Side-chain changes in an antibody Fv against YoeB

A tryptophan sits in a loop of the bacterial mRNA interferase YoeB, amid histidines, glycines and charged residues. This loop and the neighbouring strands form the site for the antibody Fv examined here. Every structure and effect described is predicted, and none rests on measurement.

Target sequence: MVVEISRKFTKQYDKAPLVIRLSFQNRLRIFKEAPYAPILQNHWLKGEWLGHRSINITGDWRAIYFHIDEQRVVFRAIGTHSQLYNK

Starting Fv: VH: EVQLVESGAEVKKPGSSVKVSCKASGYTPKNYLDHWVRQAPGQGLEWMGGIMNHYGIPYYAQKFQGRVTITADESTSTAYMELSSLRSEDTAVYYCARITEETGTAIDVWGQGTTVTVSS VL: QSALTQPASVSGSLGQSVTISCTGTSSDREGMDHVSWYQQHPGKAPNLMIYENKRASGVSNRFSGSKSGNTASLTISGLQAEDEADYYCSSMGPQVWIVFGGGTKLTVL

Backbone model:
């Protein structure tokens, strides 16, 4: 799995608490080896995120991504459930 | 409520390209995905790729990677699929297909289909 | 990548019920939570019948969807002549947006 990071994700990531940034690094390591591992709760999104998927980081923090092709993904956003869905 | 109308039938020679258009009319939800699905004579449905309306980012089936280009023009409510380096096995009906927020996961609108015939 | 297996054909008599199966070959259960069913008459575009066990708008209550494990089912009760068509299941694959089954031809006897 080849992972790319968007500019939007980078801005959100840099503002996230240190514990979240470290947790995301661990989740990303798991994702690259086993993207559908149960701990990730990887699933399709609806609404404004139609065509995207979500993985869990810790607590209510999520990372949102989409596929460019079968082996390449772009992480587009990171935030709490409220920040990503409840504007 | 939304209708998808595709461009007319085409006859092409091997090695050429075809570009099929798909114009939406009627009420269009804010979020939708446009997909392209083909069906060779006597065969099943085959997904080719799709595009997200807000981001203009296509996603292609591996089989078609490098030969297919999917684009959208929201100002004209039209999506396009271009298939290059045509072969006789590309003879098929080409459907545009839309997933709207109504279902969120299933194609709820289909175009009428565009017959593309590739013959020498 | 995931594939969906359907029987090539099924048949039933007028007024009876028939069930068409759709089995995933992957362990990704999320994909099987998003199964949809399409009806296609000869020479026409497919038409959505069922998505996530719900009937699409305007679809007769004779059509119903269900899922058990890695198999989704379309059930058509009270078979009518116009039900004779090809039926496709589809799901969302983990690395692709849409996967179709091979299709099932329904013959009404």
């Amino acid at each position: 799995m080849v992972v790319e990071i968007s500019r939007k994700f980078t801005k959100q990531y840099d503002k996230a608490p240190l514990v979240i940034r470290l947790s995301f690094q661990n989740r990303l390591r798991i994702f690259k080896e086993a993207p559908y591992a149960p701990i990730l709760q990887n699933h399709w999104l609806k609404g404004e995120w139609l065509g995207h998927r979500s993985i869990n980081i810790t607590g209510d923090w999520r990372a949102i991504y989409f596929h460019i092709d079968e082996q390449r993904v772009v992480f587009r956003a990171i935030g709490t459930h409220s920040q990503l869905y409840n504007k | 409520e939304v209708q998808l109308v595709e461009s007319g039938a085409e006859v092409k020679k091997p090695g050429s390209s075809v570009k099929v258009s798909c114009k939406a009319s009627g009420y269009t939800p804010k979020n939708y995905l446009d997909h392209w699905v083909r069906q060779a004579p006597g065969q099943g449905l085959e997904w080719m790729g799709g595009i997200m309306n807000h981001y203009g980012i296509p996603y292609y089936a591996q089989k078609f990677q490098g030969r297919v280009t999917i684009t959208a023009d929201e100002s004209t409510s039209t999506a396009y699929m271009e298939l290059s380096s045509l072969r006789s096995e590309d003879t098929a009906v080409y459907y545009c297909a839309r997933i709207t927020e109504e279902t969120g996961t299933a194609i709820d609108v289909w175009g009428q289909g565009t017959t593309v015939t590739v013959s020498s | 990548q995931s594939a969906l297996t359907q029987p090539a054909s099924v048949s039933g008599s007028l007024g009876q019920s028939v069930t068409i199966s759709c089995t995933g070959t992957s362990s990704d259960r999320e994909g099987m939570d998003h199964v949809s069913w399409y009806q296609q008459h000869p020479g026409k575009a497919p038409n959505l019948m069922i998505y996530e066990n719900k009937r699409a708008s305007g679809v007769s209550n004779r059509f119903s969807g269900s899922k058990s494990g890695n198999t989704a089912s379309l059930t058509i009760s009270g078979l009518q002549a116009e039900d004779e068509a090809d039926y496709y299941c589809s799901s969302m694959g983990p690395q692709v947006w849409i996967v179709f089954g091979g299709g099932t031809k329904l013959t009404v006897l």

Binder residues are marked HC (heavy chain) or LC (light chain), and numbering runs sequentially along each chain. Each mutant is compared with the working design, the best so far. Initially this is the starting Fv, which cannot be placed on YoeB with confidence.

The first mutant is HC Met52Phe, in CDR-H2, where the methionine's contacts are unknown. Interaction with the target is predicted to be disfavoured. A rigid ring may fit less easily than a flexible chain, but the pose remains uncertain.

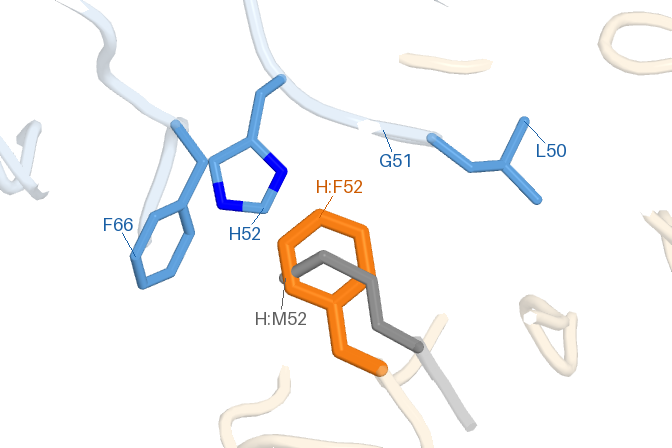
HC Met52Phe, with the old side chain gray, the new one orange, and target Leu50, Gly51, His52 and Phe66 blue. Only one of the repeated predictions is pictured each time, with dashes for its possible hydrogen bonds; the description keeps to bonds found in a majority of the models.

HC Met52Asp puts a short acid in place of the same methionine. When it is modelled, the complex is destabilized, again without a reliable pose. Methionine thus outranks both an aromatic and a charged replacement, and it stays.

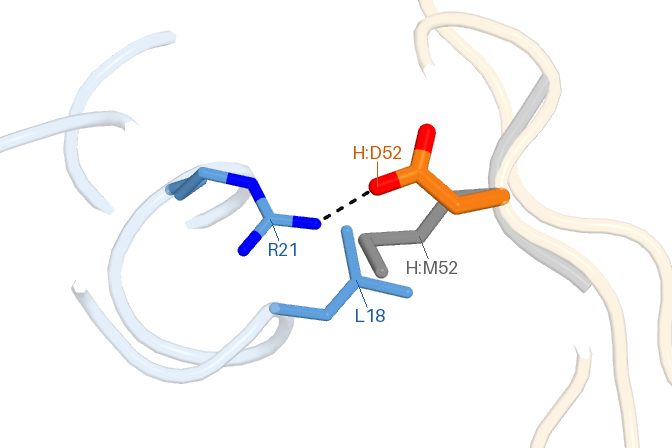
HC Met52Asp near target Leu18 and Arg21, with the old binder laid onto the new pose.

HC Tyr32Ala removes a ring from CDR-H1, while HC Ile57Pro constrains the backbone of CDR-H2. Neither original residue has known partners. Their joint effect on predicted binding is neutral, the placement stays unresolved, and neither is kept.

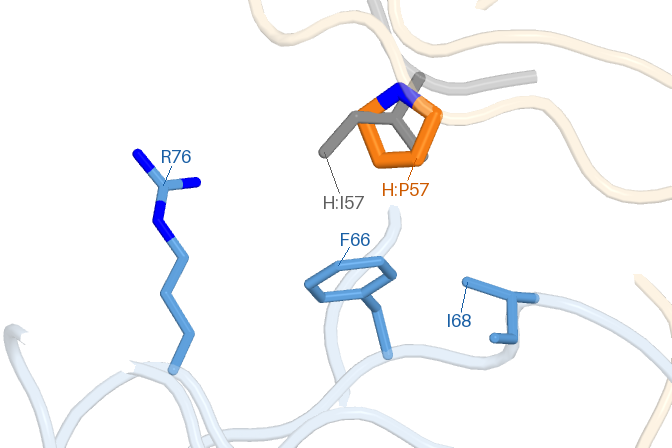
HC Ile57Pro with target Phe66, Ile68 and Arg76.

HC Tyr59Asp exchanges a CDR-H2 ring, also without assigned contacts, for a carboxylate. The computed verdict is detrimental. Lost aromatic surface or added charge could be responsible, but no dependable structure distinguishes them.

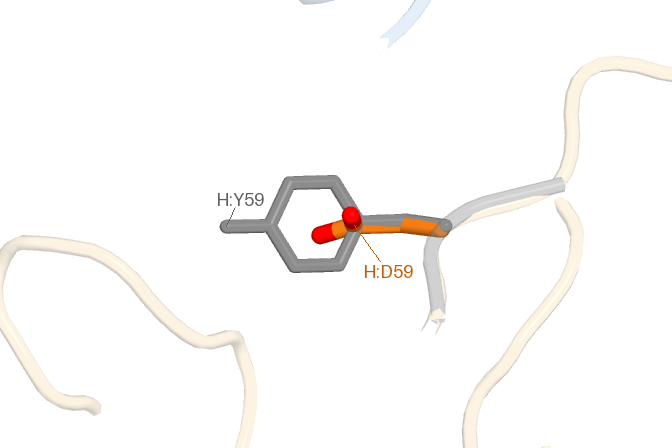
HC Tyr59Asp, with the old binder laid onto the new pose and no target residue close enough to draw.

LC Met92Lys introduces a positive charge into CDR-L3, at a methionine whose partners are undefined. In predicted binding, this mutant underperforms the working design. Its pose is too uncertain to explain why.

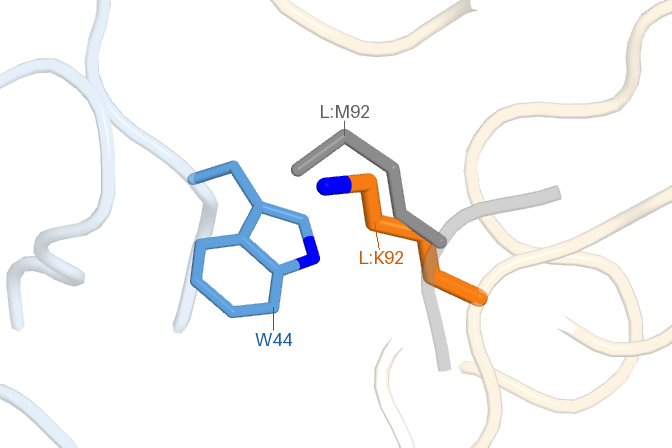
LC Met92Lys with target Trp44.

The next mutant combines HC Leu33Gln in CDR-H1 with LC Pro94Phe in CDR-L3, replacing two nonpolar residues of unknown contacts. It is expected to bind less well than the working design. No clear pose emerges, and the loss cannot be assigned to either change.

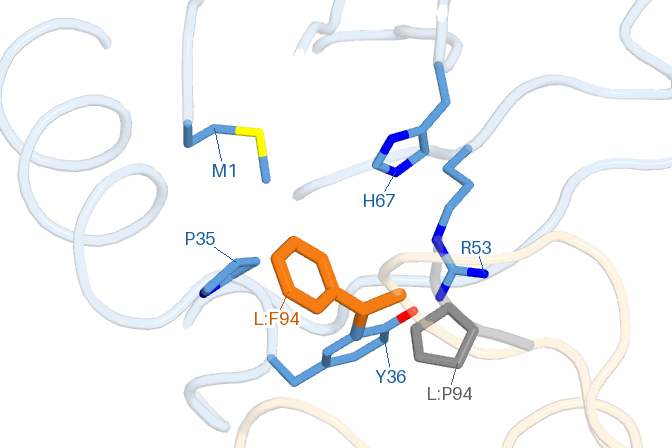
LC Pro94Phe with target Pro35, Tyr36, Arg53 and His67.

LC Trp97Tyr substitutes a smaller aromatic for a CDR-L3 tryptophan with no established partner. Interaction with the target is predicted to be essentially unaffected. The placement is still doubtful, and tryptophan is retained.

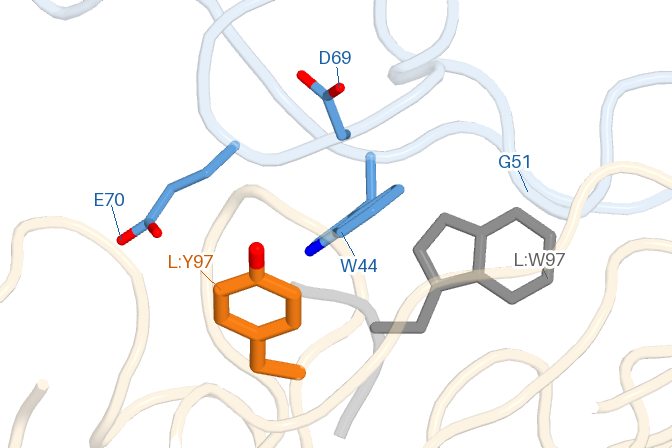
LC Trp97Tyr with target Trp44, Gly51, Asp69 and Glu70.

LC Gln95Asn shortens a CDR-L3 amide whose contacts are likewise unresolved. The modelled complex is about as stable as before. The asparagine makes no consistent contact with YoeB and is not carried forward.

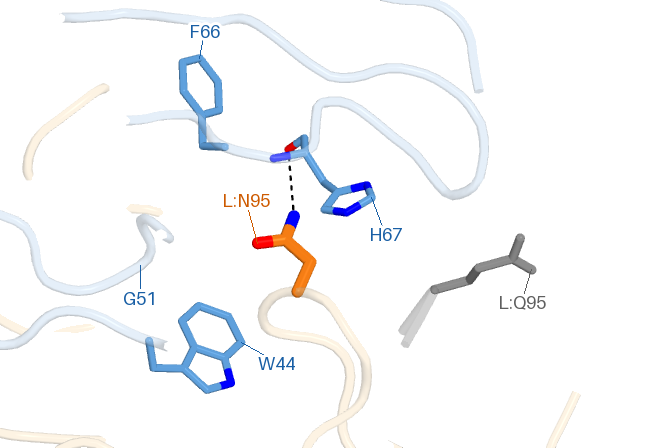
LC Gln95Asn with target Trp44, Gly51, Phe66 and His67, the old binder laid onto the new pose.

LC His34Tyr replaces a CDR-L1 histidine, also of uncertain contacts, with a larger ring. The predicted effect on binding is an improvement. The Fv now has a defined pose, with the tyrosine resting against target Trp44, so aromatic packing plausibly helps to seat it. This mutant becomes the working design.

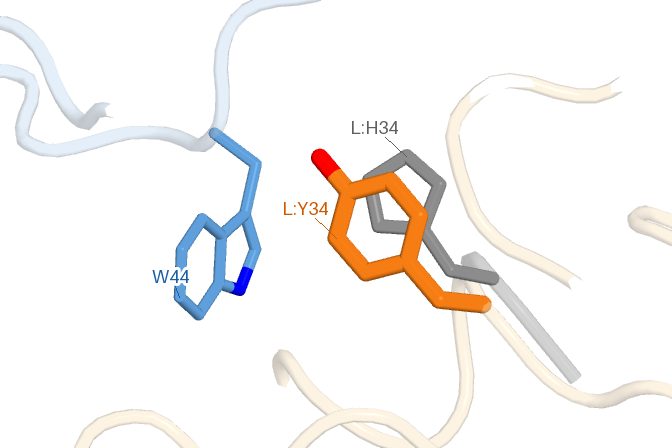
LC His34Tyr with target Trp44.

LC Gly31Ile in CDR-L1 is paired with LC Gln95Ala. The glycine has no persistent contact, while the glutamine grazes target Tyr36, His67 and Glu70. The pair is computed to be inconsequential. The isoleucine finds no partner, and the alanine only brushes target Tyr36 and Glu70. LC Tyr34 gains a hydrogen bond to the backbone of target Trp44, but HC Met52 leaves target His52. Neither change is kept.

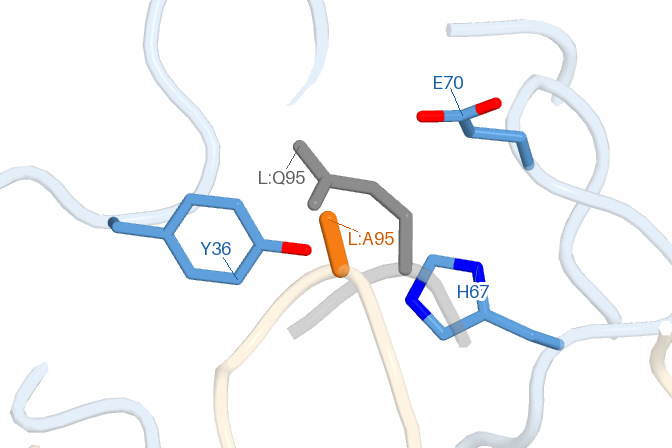
LC Gln95Ala with target Tyr36, His67 and Glu70.

LC Trp97Arg places a cation where an indole lies against target Trp44. In predicted binding, the mutant far outperforms the working design, and it takes over that role. The arginine forms a salt bridge with target Glu70. HC Tyr55 gains a hydrogen bond to target His52, HC Tyr59 trades packing against target His67 for a bond to its backbone, and HC Thr105 meets target Trp44. HC Met52 loses contact with target His52 and Phe66. Since tyrosine at this position made little difference, albeit in an earlier background, complementary charge is the likely advantage.

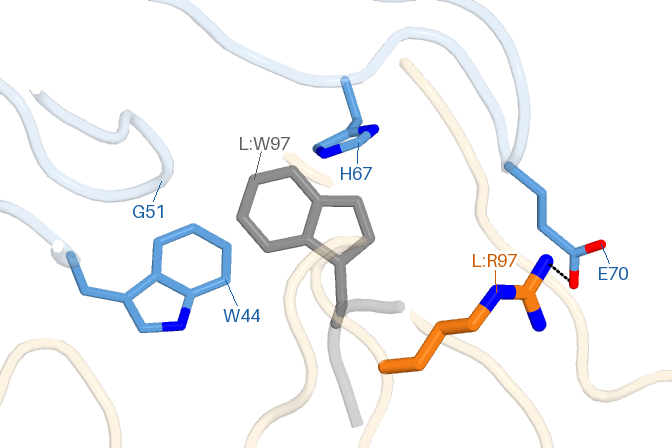
LC Trp97Arg with target Trp44, Gly51, His67 and Glu70.

HC Ile57Tyr comes with HC Thr103Asp in CDR-H3. The isoleucine rests on target Phe66, and the threonine lightly touches target Lys46. The binder is predicted to fall far below the working design. The new tyrosine contacts target Ile68 instead, and the aspartate forms no lasting contact, despite the nearby lysine. HC Tyr55 gives up target His52 and Phe66 for Arg76, while HC Tyr59 regains packing on target His67. Disruption around target Phe66 may explain the loss, though neither change is tested alone.

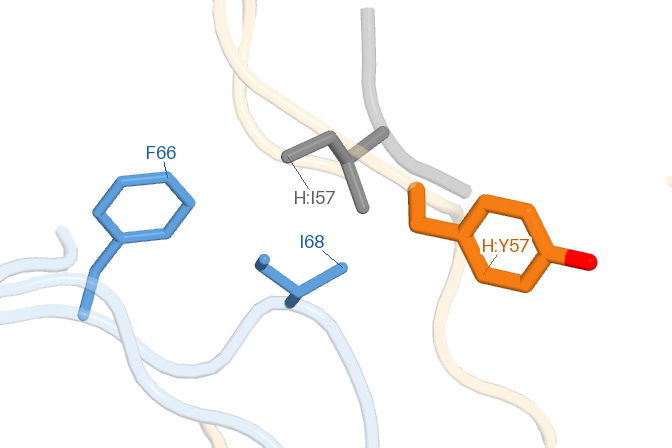
HC Ile57Tyr with target Phe66 and Ile68.

LC Arg29Val removes a CDR-L1 charge that has no regular contact with YoeB. Predicted interaction with the target is largely unaffected. The valine also lacks a partner, which probably explains the indifference, although HC Met52 returns to target Phe66. The working design stands.

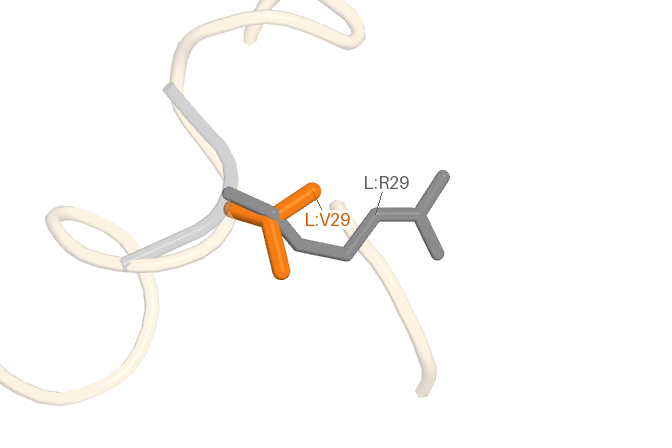
LC Arg29Val, with no target residue close enough to draw.

LC Arg97Lys alters the cation paired with target Glu70. When it is modelled, the stability of the complex hardly moves. Lysine preserves the salt bridge and also packs against the glutamate, suggesting that positive charge matters more than the group carrying it. Arginine stays.

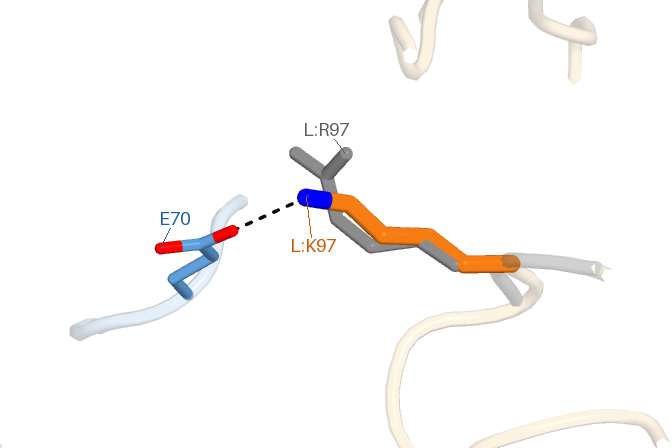
LC Arg97Lys with target Glu70.

HC Ile99Glu in CDR-H3 accompanies LC Pro94Thr. The isoleucine just reaches target Leu50; the proline lies against target Tyr36, and its backbone hydrogen-bonds to target His67. The effect on predicted binding is a large reduction. The glutamate still skims target Leu50, while the threonine keeps target Tyr36 but redirects its backbone bond to target Arg53. Although the heavy chain gains packing on target Glu48, Phe66 and Arg76, target Trp44 loses its contact with HC Thr105 and its bond to LC Tyr34, and LC Glu30 leaves target Tyr36. A charge beside leucine, a loosened CDR-L3, or both could be responsible.

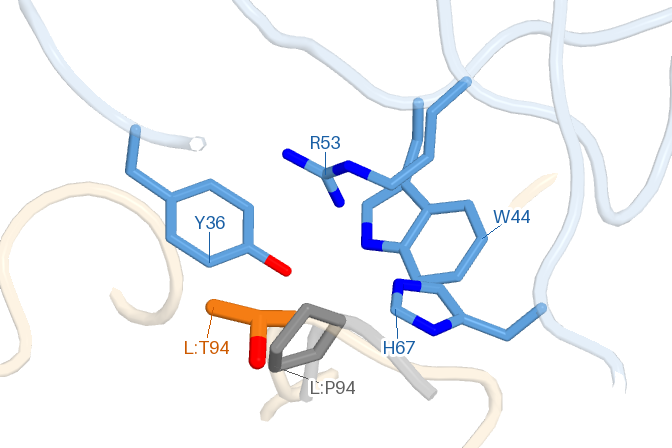
LC Pro94Thr with target Tyr36, Trp44, Arg53 and His67.

LC Arg29Val and LC Gln95Ala are now combined. The arginine has no steady partner, and the glutamine lies against target His67. The computed verdict is beneficial, and both changes are kept. The valine remains unengaged, but the alanine nestles against target His67, Asp69 and Glu70, and the backbone of LC Met92 gains a hydrogen bond to target Trp44. A smaller side chain may let CDR-L3 settle closer. Any such benefit seems to depend on context, because the same alanine gave no gain alongside LC Gly31Ile, before LC Arg97 was present.

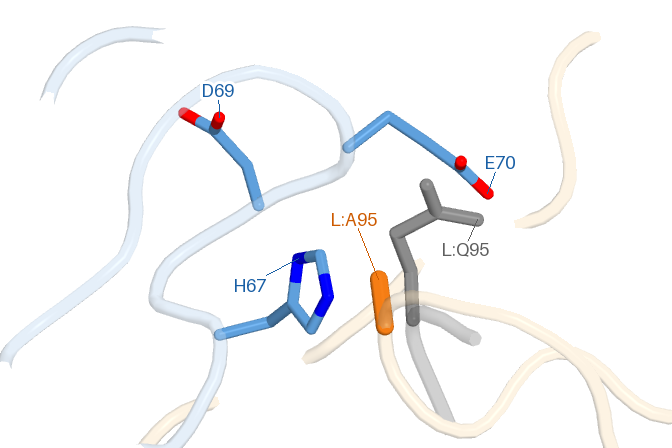
LC Gln95Ala with target His67, Asp69 and Glu70.

This mutant is the best of the series and ranks far above the start in predicted binding, with a confidently modelled interface. It carries LC Arg29Val, LC His34Tyr, LC Gln95Ala and LC Trp97Arg.

Final Fv: VH: EVQLVESGAEVKKPGSSVKVSCKASGYTPKNYLDHWVRQAPGQGLEWMGGIMNHYGIPYYAQKFQGRVTITADESTSTAYMELSSLRSEDTAVYYCARITEETGTAIDVWGQGTTVTVSS VL: QSALTQPASVSGSLGQSVTISCTGTSSDVEGMDYVSWYQQHPGKAPNLMIYENKRASGVSNRFSGSKSGNTASLTISGLQAEDEADYYCSSMGPAVRIVFGGGTKLTVL

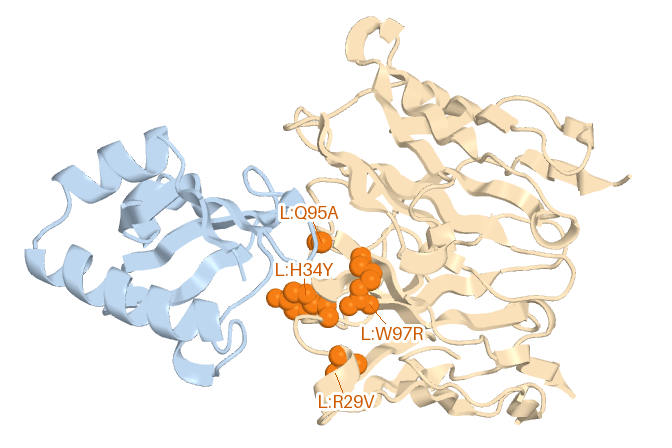
The final complex, with YoeB pale blue, the Fv pale orange, and side chains that differ from the start as orange spheres.

Against YoeB, the predictions favour a cation at LC 97, either arginine or lysine, opposite target Glu70. With the arginine in place, they favour a small alanine at LC 95, tested together with valine at LC 29. They also prefer tyrosine to histidine at LC 34, although it is not among the final contacts. Target Trp44 is enclosed by LC Asp33, LC Met92, LC Val96 and HC Thr105, while the acids LC Asp33 and LC Glu52 pair with target Arg53 and Lys46, respectively. Nonpolar HC Leu33, HC Met52, HC Ile57 and LC Pro94 cover target Leu50, Gly51, Phe66 and Tyr36, and HC Tyr55 and HC Tyr59 supply hydrogen bonds.

The predictions argue against phenylalanine or aspartate at HC 52, aspartate at HC 59 and lysine at LC 92. They also disfavour both paired changes that remove LC Pro94, and the combination of a bulky ring at HC 57 with an acid at HC 103. Overall, they favour preserving the nonpolar contacts and adding charge where it forms a steady salt bridge.